The target was the Cyanovirin-N domain-containing protein from Rhizoctonia solani.

Target sequence: MSFAESADPPTIQLADGHFLVAELQDSEGNWHQSSIDLNECIGNIDGKLTWGEKNFSESTKNIWLDTAHAPALVLLKGEGLKEGDEVYADEDSINLNEFLSNIEGRFEYTG

Starting minibinder sequence: QPSREQLQRFYEAFYGAMYPLNNPNLEFDPESYREAYRILLEIKGVPAAEAEARAREQARRRAGMSREQQVEHFDDILEMRREVRALQ

Here is the predicted structure of the unmutated complex.
Amino acid sequence: MSFAESADPPTIQLADGHFLVAELQDSEGNWHQSSIDLNECIGNIDGKLTWGEKNFSESTKNIWLDTAHAPALVLLKGEGLKEGDEVYADEDSINLNEFLSNIEGRFEYTG
Amino acid sequence: QPSREQLQRFYEAFYGAMYPLNNPNLEFDPESYREAYRILLEIKGVPAAEAEARAREQARRRAGMSREQQVEHFDDILEMRREVRALQ
């Protein structure tokens, strides 16, 4: 289940380049301001933003969040450093709905 | 008690204030911020002329921040949403 289906879409924000923040609704209808550190579940592998890895923001530049098509798509975007140093890949995009869920008002990585 | 029309106008303005902070190709929209804050103040019972004056001042202060500061302090905008929700 994607987190964005029970989020308040205008509140979906990226903080400090690696915290996903949103107001998430629990099963009782109450709203919780919640965050998840994307560095705990996304990494940069040879310039590609990759689930199940860590610390993407340490080697990615021009990081931003494209919420234009929320709640269907919540796209983390960035230019990851390729292996071999000092060469950044073209902008990559990863849909945060793929492995992030809302469990009673809290983000959960389900990967 | 906020009317349906006030709530819809607030939501639209609030979205306009928040959305550009995620997208580096967009600039902060002080008119959306002003409108969102003005509506919040009116819902709280502030007279319309005072609400407008205070909202303009706050929008001007925020527009004077660097983009980095505007993004860093996005929680001030999120607080408006929480305040409106509490008054519904």
């Amino acid at each position: 289940m994607s987190f964005a289906e029970s989020a308040d879409p205008p509140t979906i924000q990226l903080a400090d380049g690696h915290f996903l923040v949103a107001e998430l609704q629990d099963s009782e209808g109450n709203w919780h301001q919640s965050s998840i550190d994307l560095n705990e579940c996304i990494g940069n592998i040879d310039g590609k933003l990759t689930w199940g890895e860590k610390n993407f923001s340490e080697s990615t530049k021009n990081i931003w969040l494209d919420t234009a098509h929320a709640p269907a798509l919540v796209l983390l975007k960035g230019e990851g450093l390729k292996e071999g140093d000092e060469v950044y890949a073209d902008e990559d995009s990863i849909n945060l709905n793929e492995f992030l869920s809302n469990i009673e008002g809290r983000f959960e990585y389900t990967g | 008690q906020p009317s349906r029309e006030q709530l819809q106008r607030f939501y639209e303005a609030f979205y306009g204030a928040m959305y550009p902070l995620n997208n580096p190709n967009l600039e902060f929209d002080p008119e959306s911020y002003r409108e969102a804050y003005r509506i919040l103040l009116e819902i709280k019972g502030v007279p319309a002329a005072e609400a407008e004056a205070r909202a303009r001042e706050q929008a001007r202060r925020r527009a004077g921040m660097s983009r980095e500061q505007q993004v860093e302090h996005f929680d001030d905008i999120l607080e408006m949403r929480r305040e409106v929700r509490a008054l519904q």

All structures and effects described here came from comparing computed predictions, and none was measured.

## Variant 1

The starting design, the first reference, received Y11R, L78V, R82W and R85A. Binder Tyr11 had grazed target Asp8, and Leu78 had rested on target Thr11. Both arginines had formed salt bridges to target Glu23, with Arg82 also contacting target Gln33, and Arg85 target Asp8 and Trp31.

Computed binding went down, and no reliable complex emerged. Losing two positive charges beside an acidic patch was a plausible cause, although no edit was tested alone.

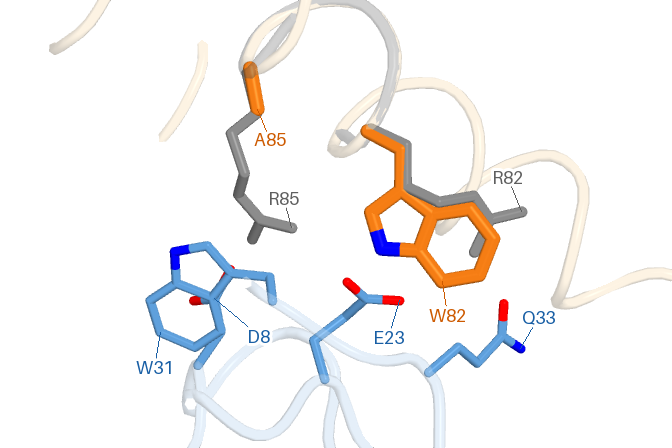
R82W and R85A are overlaid on the reference pose near target Asp8, Glu23, Trp31 and Gln33, with old side chains gray, new ones orange and target residues blue. Here and below, any dashes link polar atoms that lie close in one sampled model; only those that persist from model to model count as bonds in the text.

## Variant 2

This variant combined Y15M, N22Q and F74Q. Binder Tyr15 had touched target Pro10, and Phe74 had lain against target Gln13 and Ala15. Binder Asn22 had hydrogen-bonded to target Gln13 and the backbone of Ile12 and Leu14.

The combination came out behind in the prediction. The binder's placement was uncertain, so the contacts could not show which edit was responsible.

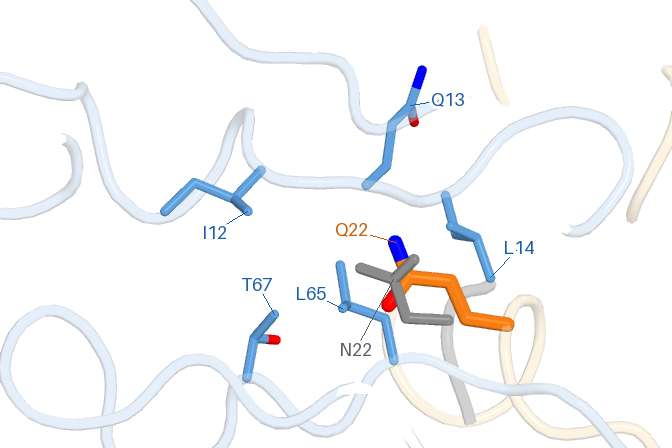
N22Q is shown with target Ile12, Gln13, Leu14, Leu65 and Thr67.

## Variant 3

Y19H and F74D replaced two binder aromatics: Tyr19, which had contacted target Ala68, and Phe74, which had contacted target Gln13 and Ala15.

The pair was predicted to be damaging and gave no dependable binding geometry. Smaller, more polar side chains may have covered these surfaces less well, and aspartate is costly to withdraw from water.

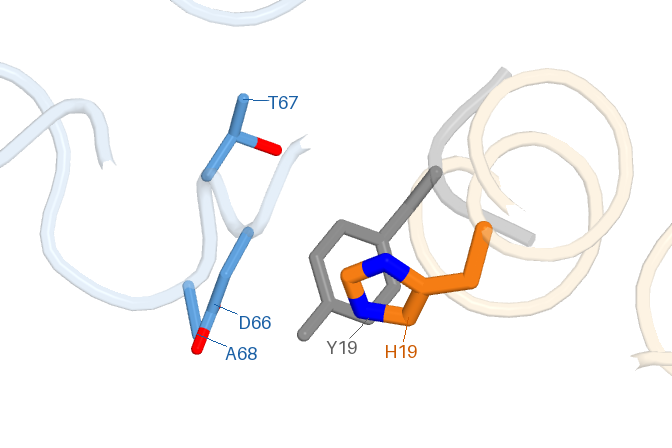
Y19H appears beside target Asp66, Thr67 and Ala68.

## Variant 4

N22T and R82T placed threonine at two polar contacts. Binder Asn22 had hydrogen-bonded along target Ile12 to Leu14, while Arg82 had engaged target Glu23 and Gln33.

Predicted affinity decreased, and the complex was poorly defined. Threonine is short and uncharged, so it probably could reproduce neither the amide's hydrogen bonds nor the arginine's salt bridge.

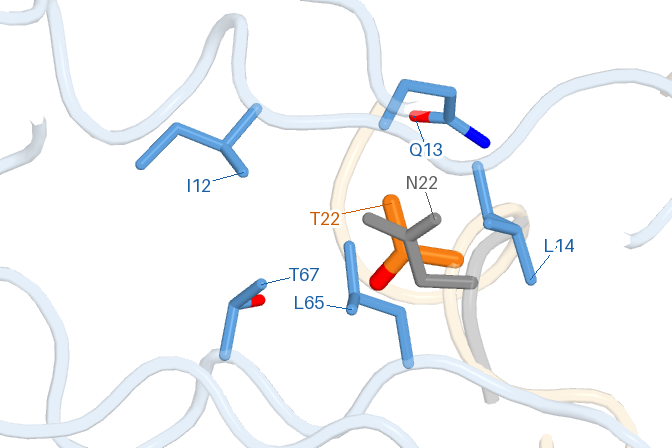
N22T is overlaid on the reference pose among target Ile12, Gln13, Leu14, Leu65 and Thr67.

## Variant 5

The edits were N23I and R85H. Asn23, in a binder loop, had leaned on target Trp64. Arg85, in the binder's fourth helix, had bridged target Asp8 and Glu23 and touched Trp31.

This variant fell behind the reference in the prediction, without a settled position on the target. Histidine, shorter and mostly neutral, likely suited the two carboxylates poorly, though the loop edit may also have contributed.

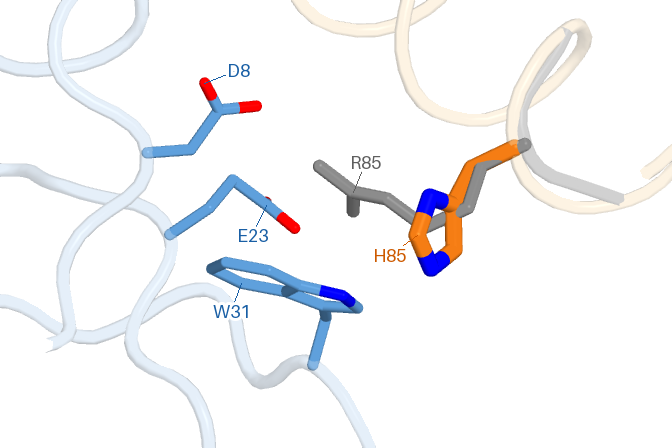
R85H is overlaid on the reference pose with target Asp8, Glu23 and Trp31.

## Variant 6

Y15M was paired with S32A. Tyr15, in the binder's first helix, had packed against target Pro10, whereas Ser32, in the second, had made no consistent target contact.

Computed binding went up, and this variant became the reference. Met15 kept the Pro10 contact, and Ala32 stayed off the interface. Binder Arg81 gained packing against target Pro10 and Thr11, and Arg85 against target Glu23, while binder Phe14 lost Thr11. Flexible methionine may have let the helices settle differently, but its effect was not separated from that of S32A.

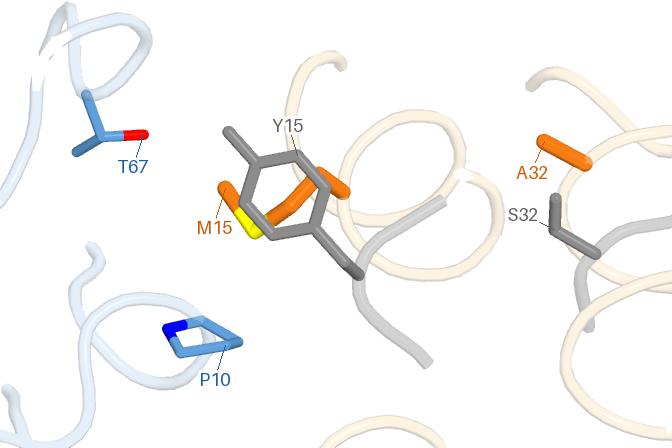
Y15M and S32A are shown with target Pro10 and Thr67.

## Variant 7

The new reference received F14V and R85M. Binder Phe14 had touched target Pro10, and Arg85 had paired with target Asp8 and Glu23 alongside Trp31.

Predicted affinity decreased sharply, leaving no trustworthy arrangement of the two proteins. Methionine offers a long side chain without a charge, which made the lost salt bridges a likely explanation.

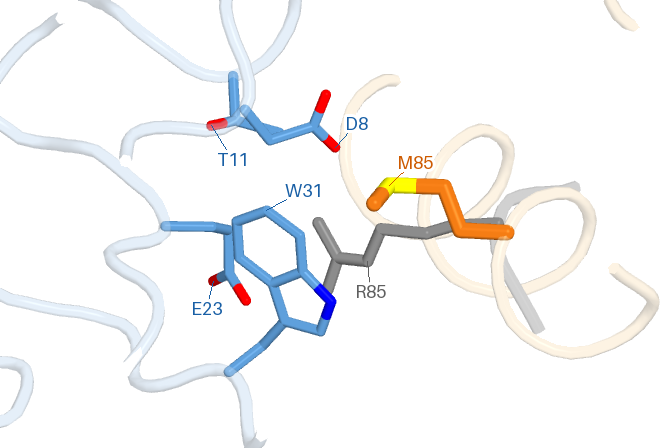
R85M is overlaid on the reference pose near target Asp8, Thr11, Glu23 and Trp31.

## Variant 8

N23D and R85W altered binder Asn23, which had contacted target Trp64, and Arg85, the partner of target Asp8, Glu23 and Trp31.

The edits were predicted to be severely damaging, and the binder could not be placed reliably. A bulky, neutral indole was probably a poor substitute between two acids, although the new charge in the loop could also have mattered.

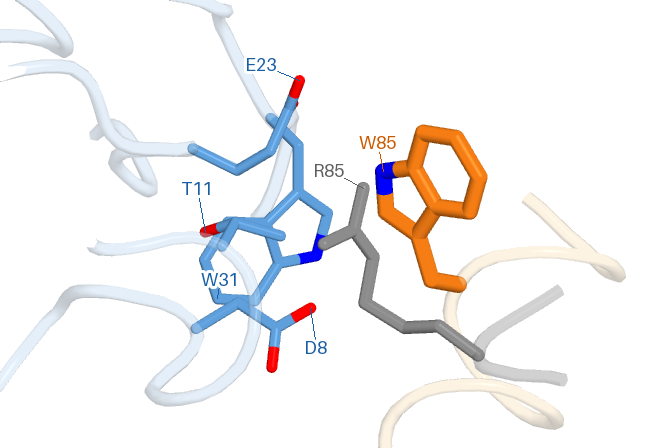
R85W appears with target Asp8, Thr11, Glu23 and Trp31.

## Variant 9

M15H and N22Q both lay in the binder's first helix. Met15 had rested on target Pro10, and Asn22 had hydrogen-bonded to the target backbone at Ile12, Leu14 and Leu65.

The variant came out far behind in the prediction, with its binding mode unresolved. A longer amide might have disrupted the backbone bonds, and histidine might have packed less well against proline.

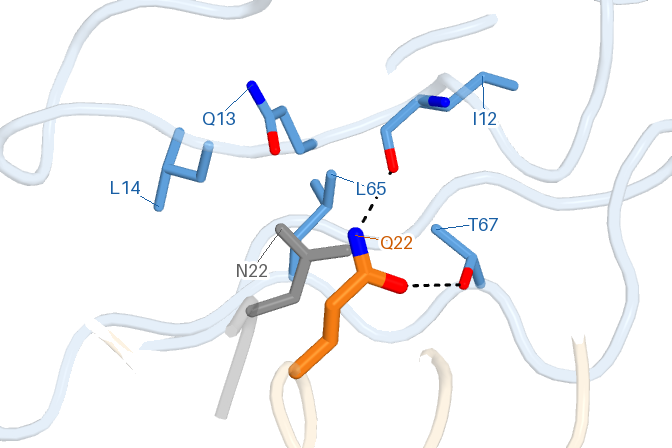
N22Q is drawn among target Ile12, Gln13, Leu14, Leu65 and Thr67.

## Variant 10

F14I, Y19Q, R81Y and R82H were made together. Binder Phe14 and Tyr19 had touched target Pro10 and Ala68, respectively, while binder Arg81 and Arg82 had formed salt bridges to target Asp8 and Glu23.

Computed binding went down, and no clear interface was obtained. The removal of positive charge again offered an explanation, but it was confounded with the loss of two aromatic rings from the first helix.

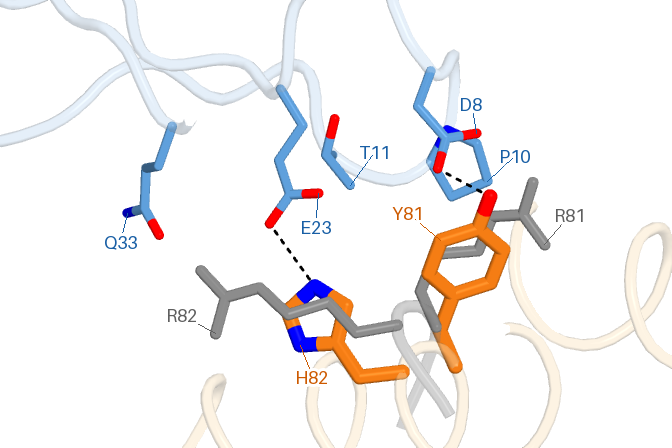
R81Y and R82H are shown with target Asp8, Pro10, Thr11, Glu23 and Gln33.

## Variant 11

N22Q was tested alone. Binder Asn22 had bonded to the backbone of target Ile12, Leu14 and Leu65 and packed against Gln13.

Predicted affinity decreased greatly, and the binder's position became uncertain. Glutamine carries the same amide one methylene farther out, so the site, as arranged in this reference, apparently could not accommodate the extra length.

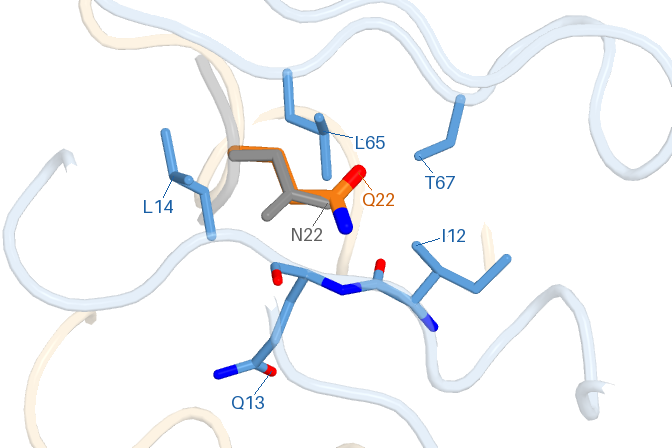
N22Q is overlaid on the reference pose beside target Ile12, Gln13, Leu14, Leu65 and Thr67.

## Variant 12

F14V was combined with N25K. Binder Phe14 had lain against target Pro10, and Asn25, in a binder loop, had lacked a regular partner.

The pair was predicted to be advantageous and was carried into the reference. Val14 still touched Pro10, while Lys25 only brushed target Glu91. Binder Met15 reached target Pro9, and Tyr19 gained a hydrogen bond to target Asp66 and packing against Thr67. Binder Asn22, however, lost its bonds to target Ile12 and Leu14 and its packing against Gln13.

The smaller valine may have allowed the first helix to shift, although N25K could have contributed. The result also pointed to R85M as the likelier liability in variant 7.

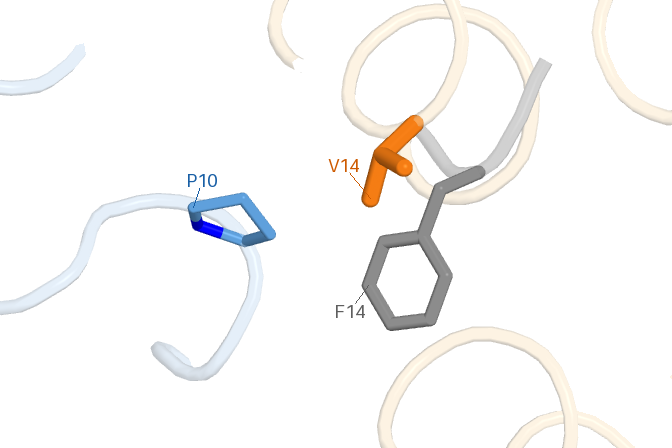
F14V is shown next to target Pro10.

## Variant 13

M15A and I43A shortened two binder side chains. Met15 had spanned target Pro9 and Pro10, while Ile43, in the second helix, had made no lasting target contact.

Computed binding went down steeply, with no credible complex to inspect. Alanine was probably too small to cover the proline rings, though trimming Ile43 might also have disturbed the binder's own fold.

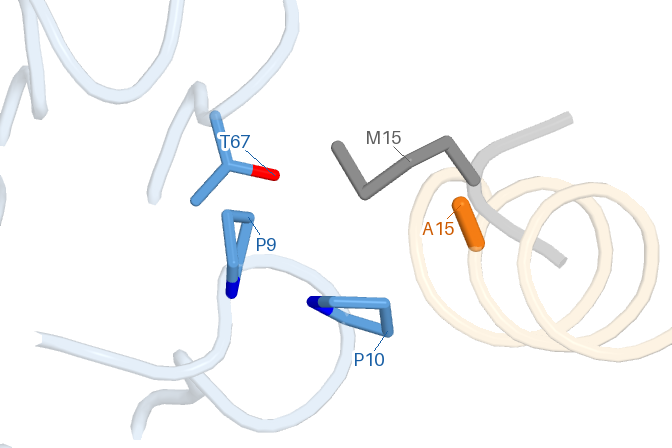
M15A appears with target Pro9, Pro10 and Thr67.

## Variant 14

R82N and R85H changed the binder's fourth helix. Arg82 had paired with target Glu23, and Arg85 with both Asp8 and Glu23 while resting on Trp31.

The variant came out far behind in the prediction and lacked a well-defined pose. Both replacements can form hydrogen bonds, which suggested that polarity without arginine's charge and reach was insufficient here.

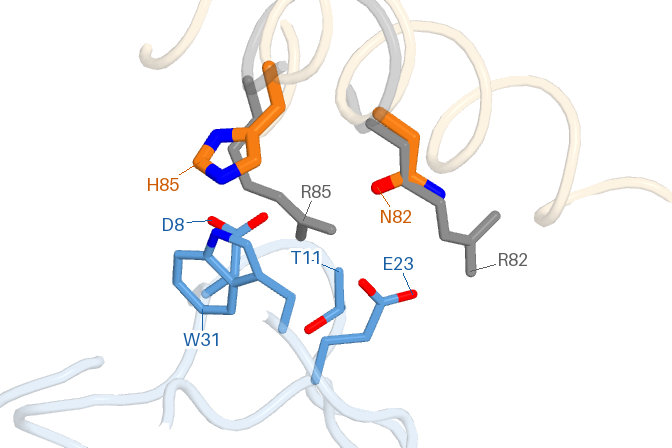
R85H and R82N are overlaid on the reference pose with target Asp8, Thr11, Glu23 and Trp31.

## Variant 15

N22Q was applied alone to the reference carrying F14V and N25K. Here, binder Asn22 had made only marginal contact with target Ile12, Trp64, Leu65 and Thr67.

Predicted affinity increased, and Gln22 joined the reference. It hydrogen-bonded to the backbone of target Ile12 and to Thr67. Binder Tyr19 gained packing against target Asp66, while Leu78 lost target Thr11.

The same edit had been strongly unfavorable in variant 11, where asparagine was already well bonded. After variant 12 removed those bonds, the extra methylene probably served to span a gap.

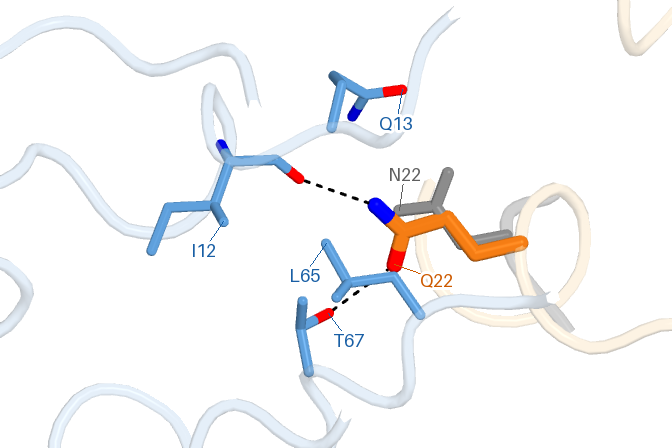
N22Q is shown with target Ile12, Gln13, Leu65 and Thr67.

## Variant 16

The edits were M18N, Q22N, A49E and R81Y. Binder Met18 had skimmed target Pro10 and Gln13, Gln22 had bonded to target Ile12 and Thr67, and Ala49 had lain outside the interface. Binder Arg81 had formed a salt bridge to target Asp8 and touched Pro10.

The set was predicted to be highly damaging. Asn18 and Asn22 made only faint contacts, and Glu49 made no steady one. Tyr81 kept the packing but replaced the salt bridge with a hydrogen bond. Binder Tyr19 lost target Asp66 and Thr67 and gained Trp64. Losing the Gln22 bonds and the charge pair probably both mattered.

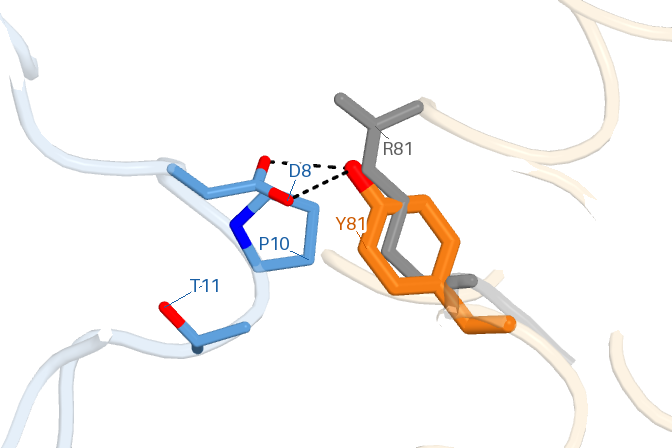
R81Y appears beside target Asp8, Pro10 and Thr11.

## Variant 17

A17T, V46L, H73R and F74Q were introduced together. Of the original binder residues, only Phe74 had consistently touched the target, at Gln13.

Computed binding went up, and all four edits were retained. Gln74 hydrogen-bonded to target Gln13, and binder Leu78 regained target Thr11. The other edited residues remained off the interface. An amide plausibly complemented Gln13 better than a phenyl ring did, but F74Q was not isolated and had also been part of the unfavorable variant 2.

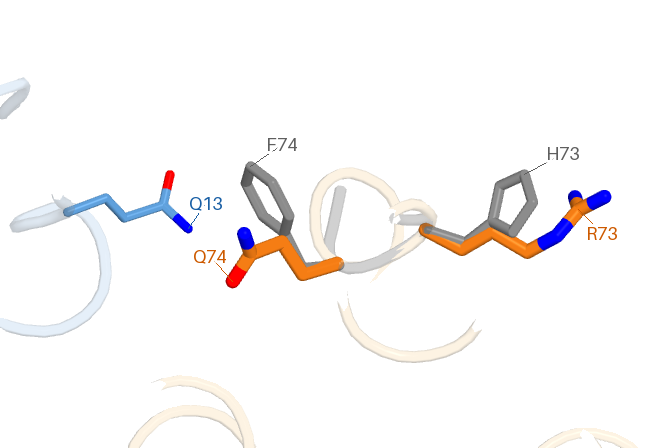
F74Q and H73R are shown with target Gln13.

## Variant 18

Y19E was the sole edit. Binder Tyr19 had lain along the target's Asp66, Thr67 and Ala68 and hydrogen-bonded to Asp66.

Predicted affinity decreased drastically, and no reliable docking arrangement remained. Glutamate removed the broad ring and introduced a negative charge near Asp66, so lost packing and repulsion were both plausible causes.

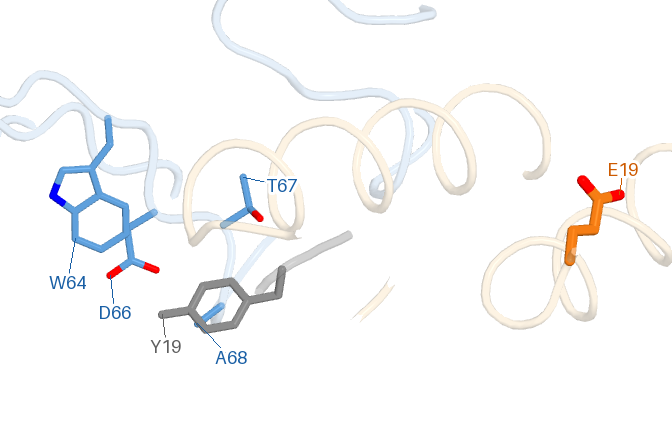
Y19E is overlaid on the reference pose near target Trp64, Asp66, Thr67 and Ala68.

## Variant 19

G16A and P20S altered the binder's first helix, and Y33F its second. None of the replaced residues had made a persistent target contact.

The variant came out ahead in the prediction and became the reference. The new residues stayed clear of the target, and binder Tyr19 lost its hydrogen bond to target Asp66 and its packing against Thr67, so the contacts did not explain the gain. Replacing glycine and proline, both poor helix formers, may have steadied the first helix.

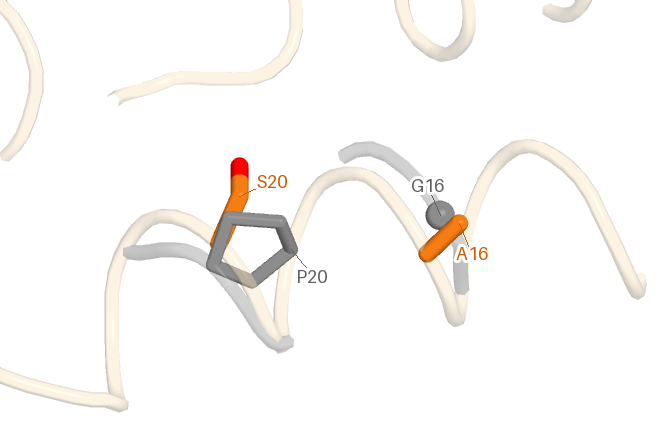
G16A and P20S are shown, with no target residue near enough to be drawn.

## Final design

Variant 19 was the best overall and came out far ahead of the starting design in the prediction. It carried F14V, Y15M, G16A, A17T, P20S, N22Q, N25K, S32A, Y33F, V46L, H73R and F74Q.

Final sequence: QPSREQLQRFYEAVMATMYSLQNPKLEFDPEAFREAYRILLEIKGLPAAEAEARAREQARRRAGMSREQQVERQDDILEMRREVRALQ

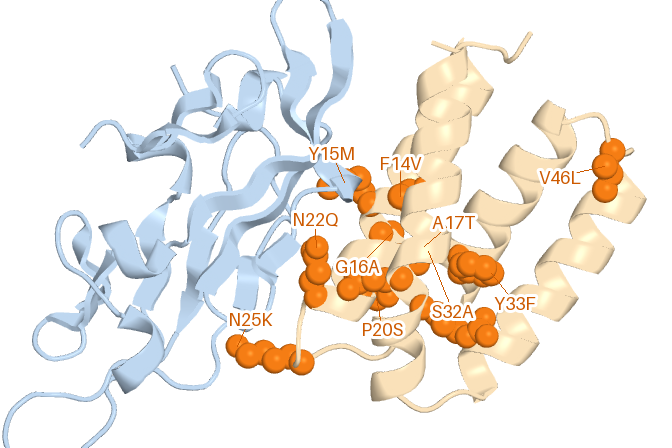
The whole final complex is shown with the target pale blue, the binder pale orange and side chains that differ from the start as orange spheres.

## What the predictions favored

The predictions favored long, positively charged side chains facing target Asp8 and Glu23, supplied by binder Arg81, Arg82 and Arg85. Every variant that replaced any of them fell behind, although each carried more than one edit.

Target Pro9, Pro10 and Thr11 were best matched by largely nonpolar packing from binder Tyr11, Val14, Met15 and Leu78. A small side chain sufficed at position 14, whereas position 15 appeared to need a longer, flexible one. Binder Tyr19 placed an aromatic ring against target Ala68, and binder Asn23 and Pro24 covered target Trp64.

Neutral amides suited the polar sites, with binder Gln22 bonding to the target's Ile12 backbone and Thr67, and Gln74 to target Gln13. The preferred length at position 22 depended on the surrounding design: asparagine before F14V and N25K, and glutamine afterward.

Overall, the predictions favored keeping these contacts on a first helix with fewer helix-breaking residues. They argued against neutralizing the arginines, cutting Met15 back to alanine, putting an acid at position 19, or changing the length of an amide at position 22 that was already well bonded.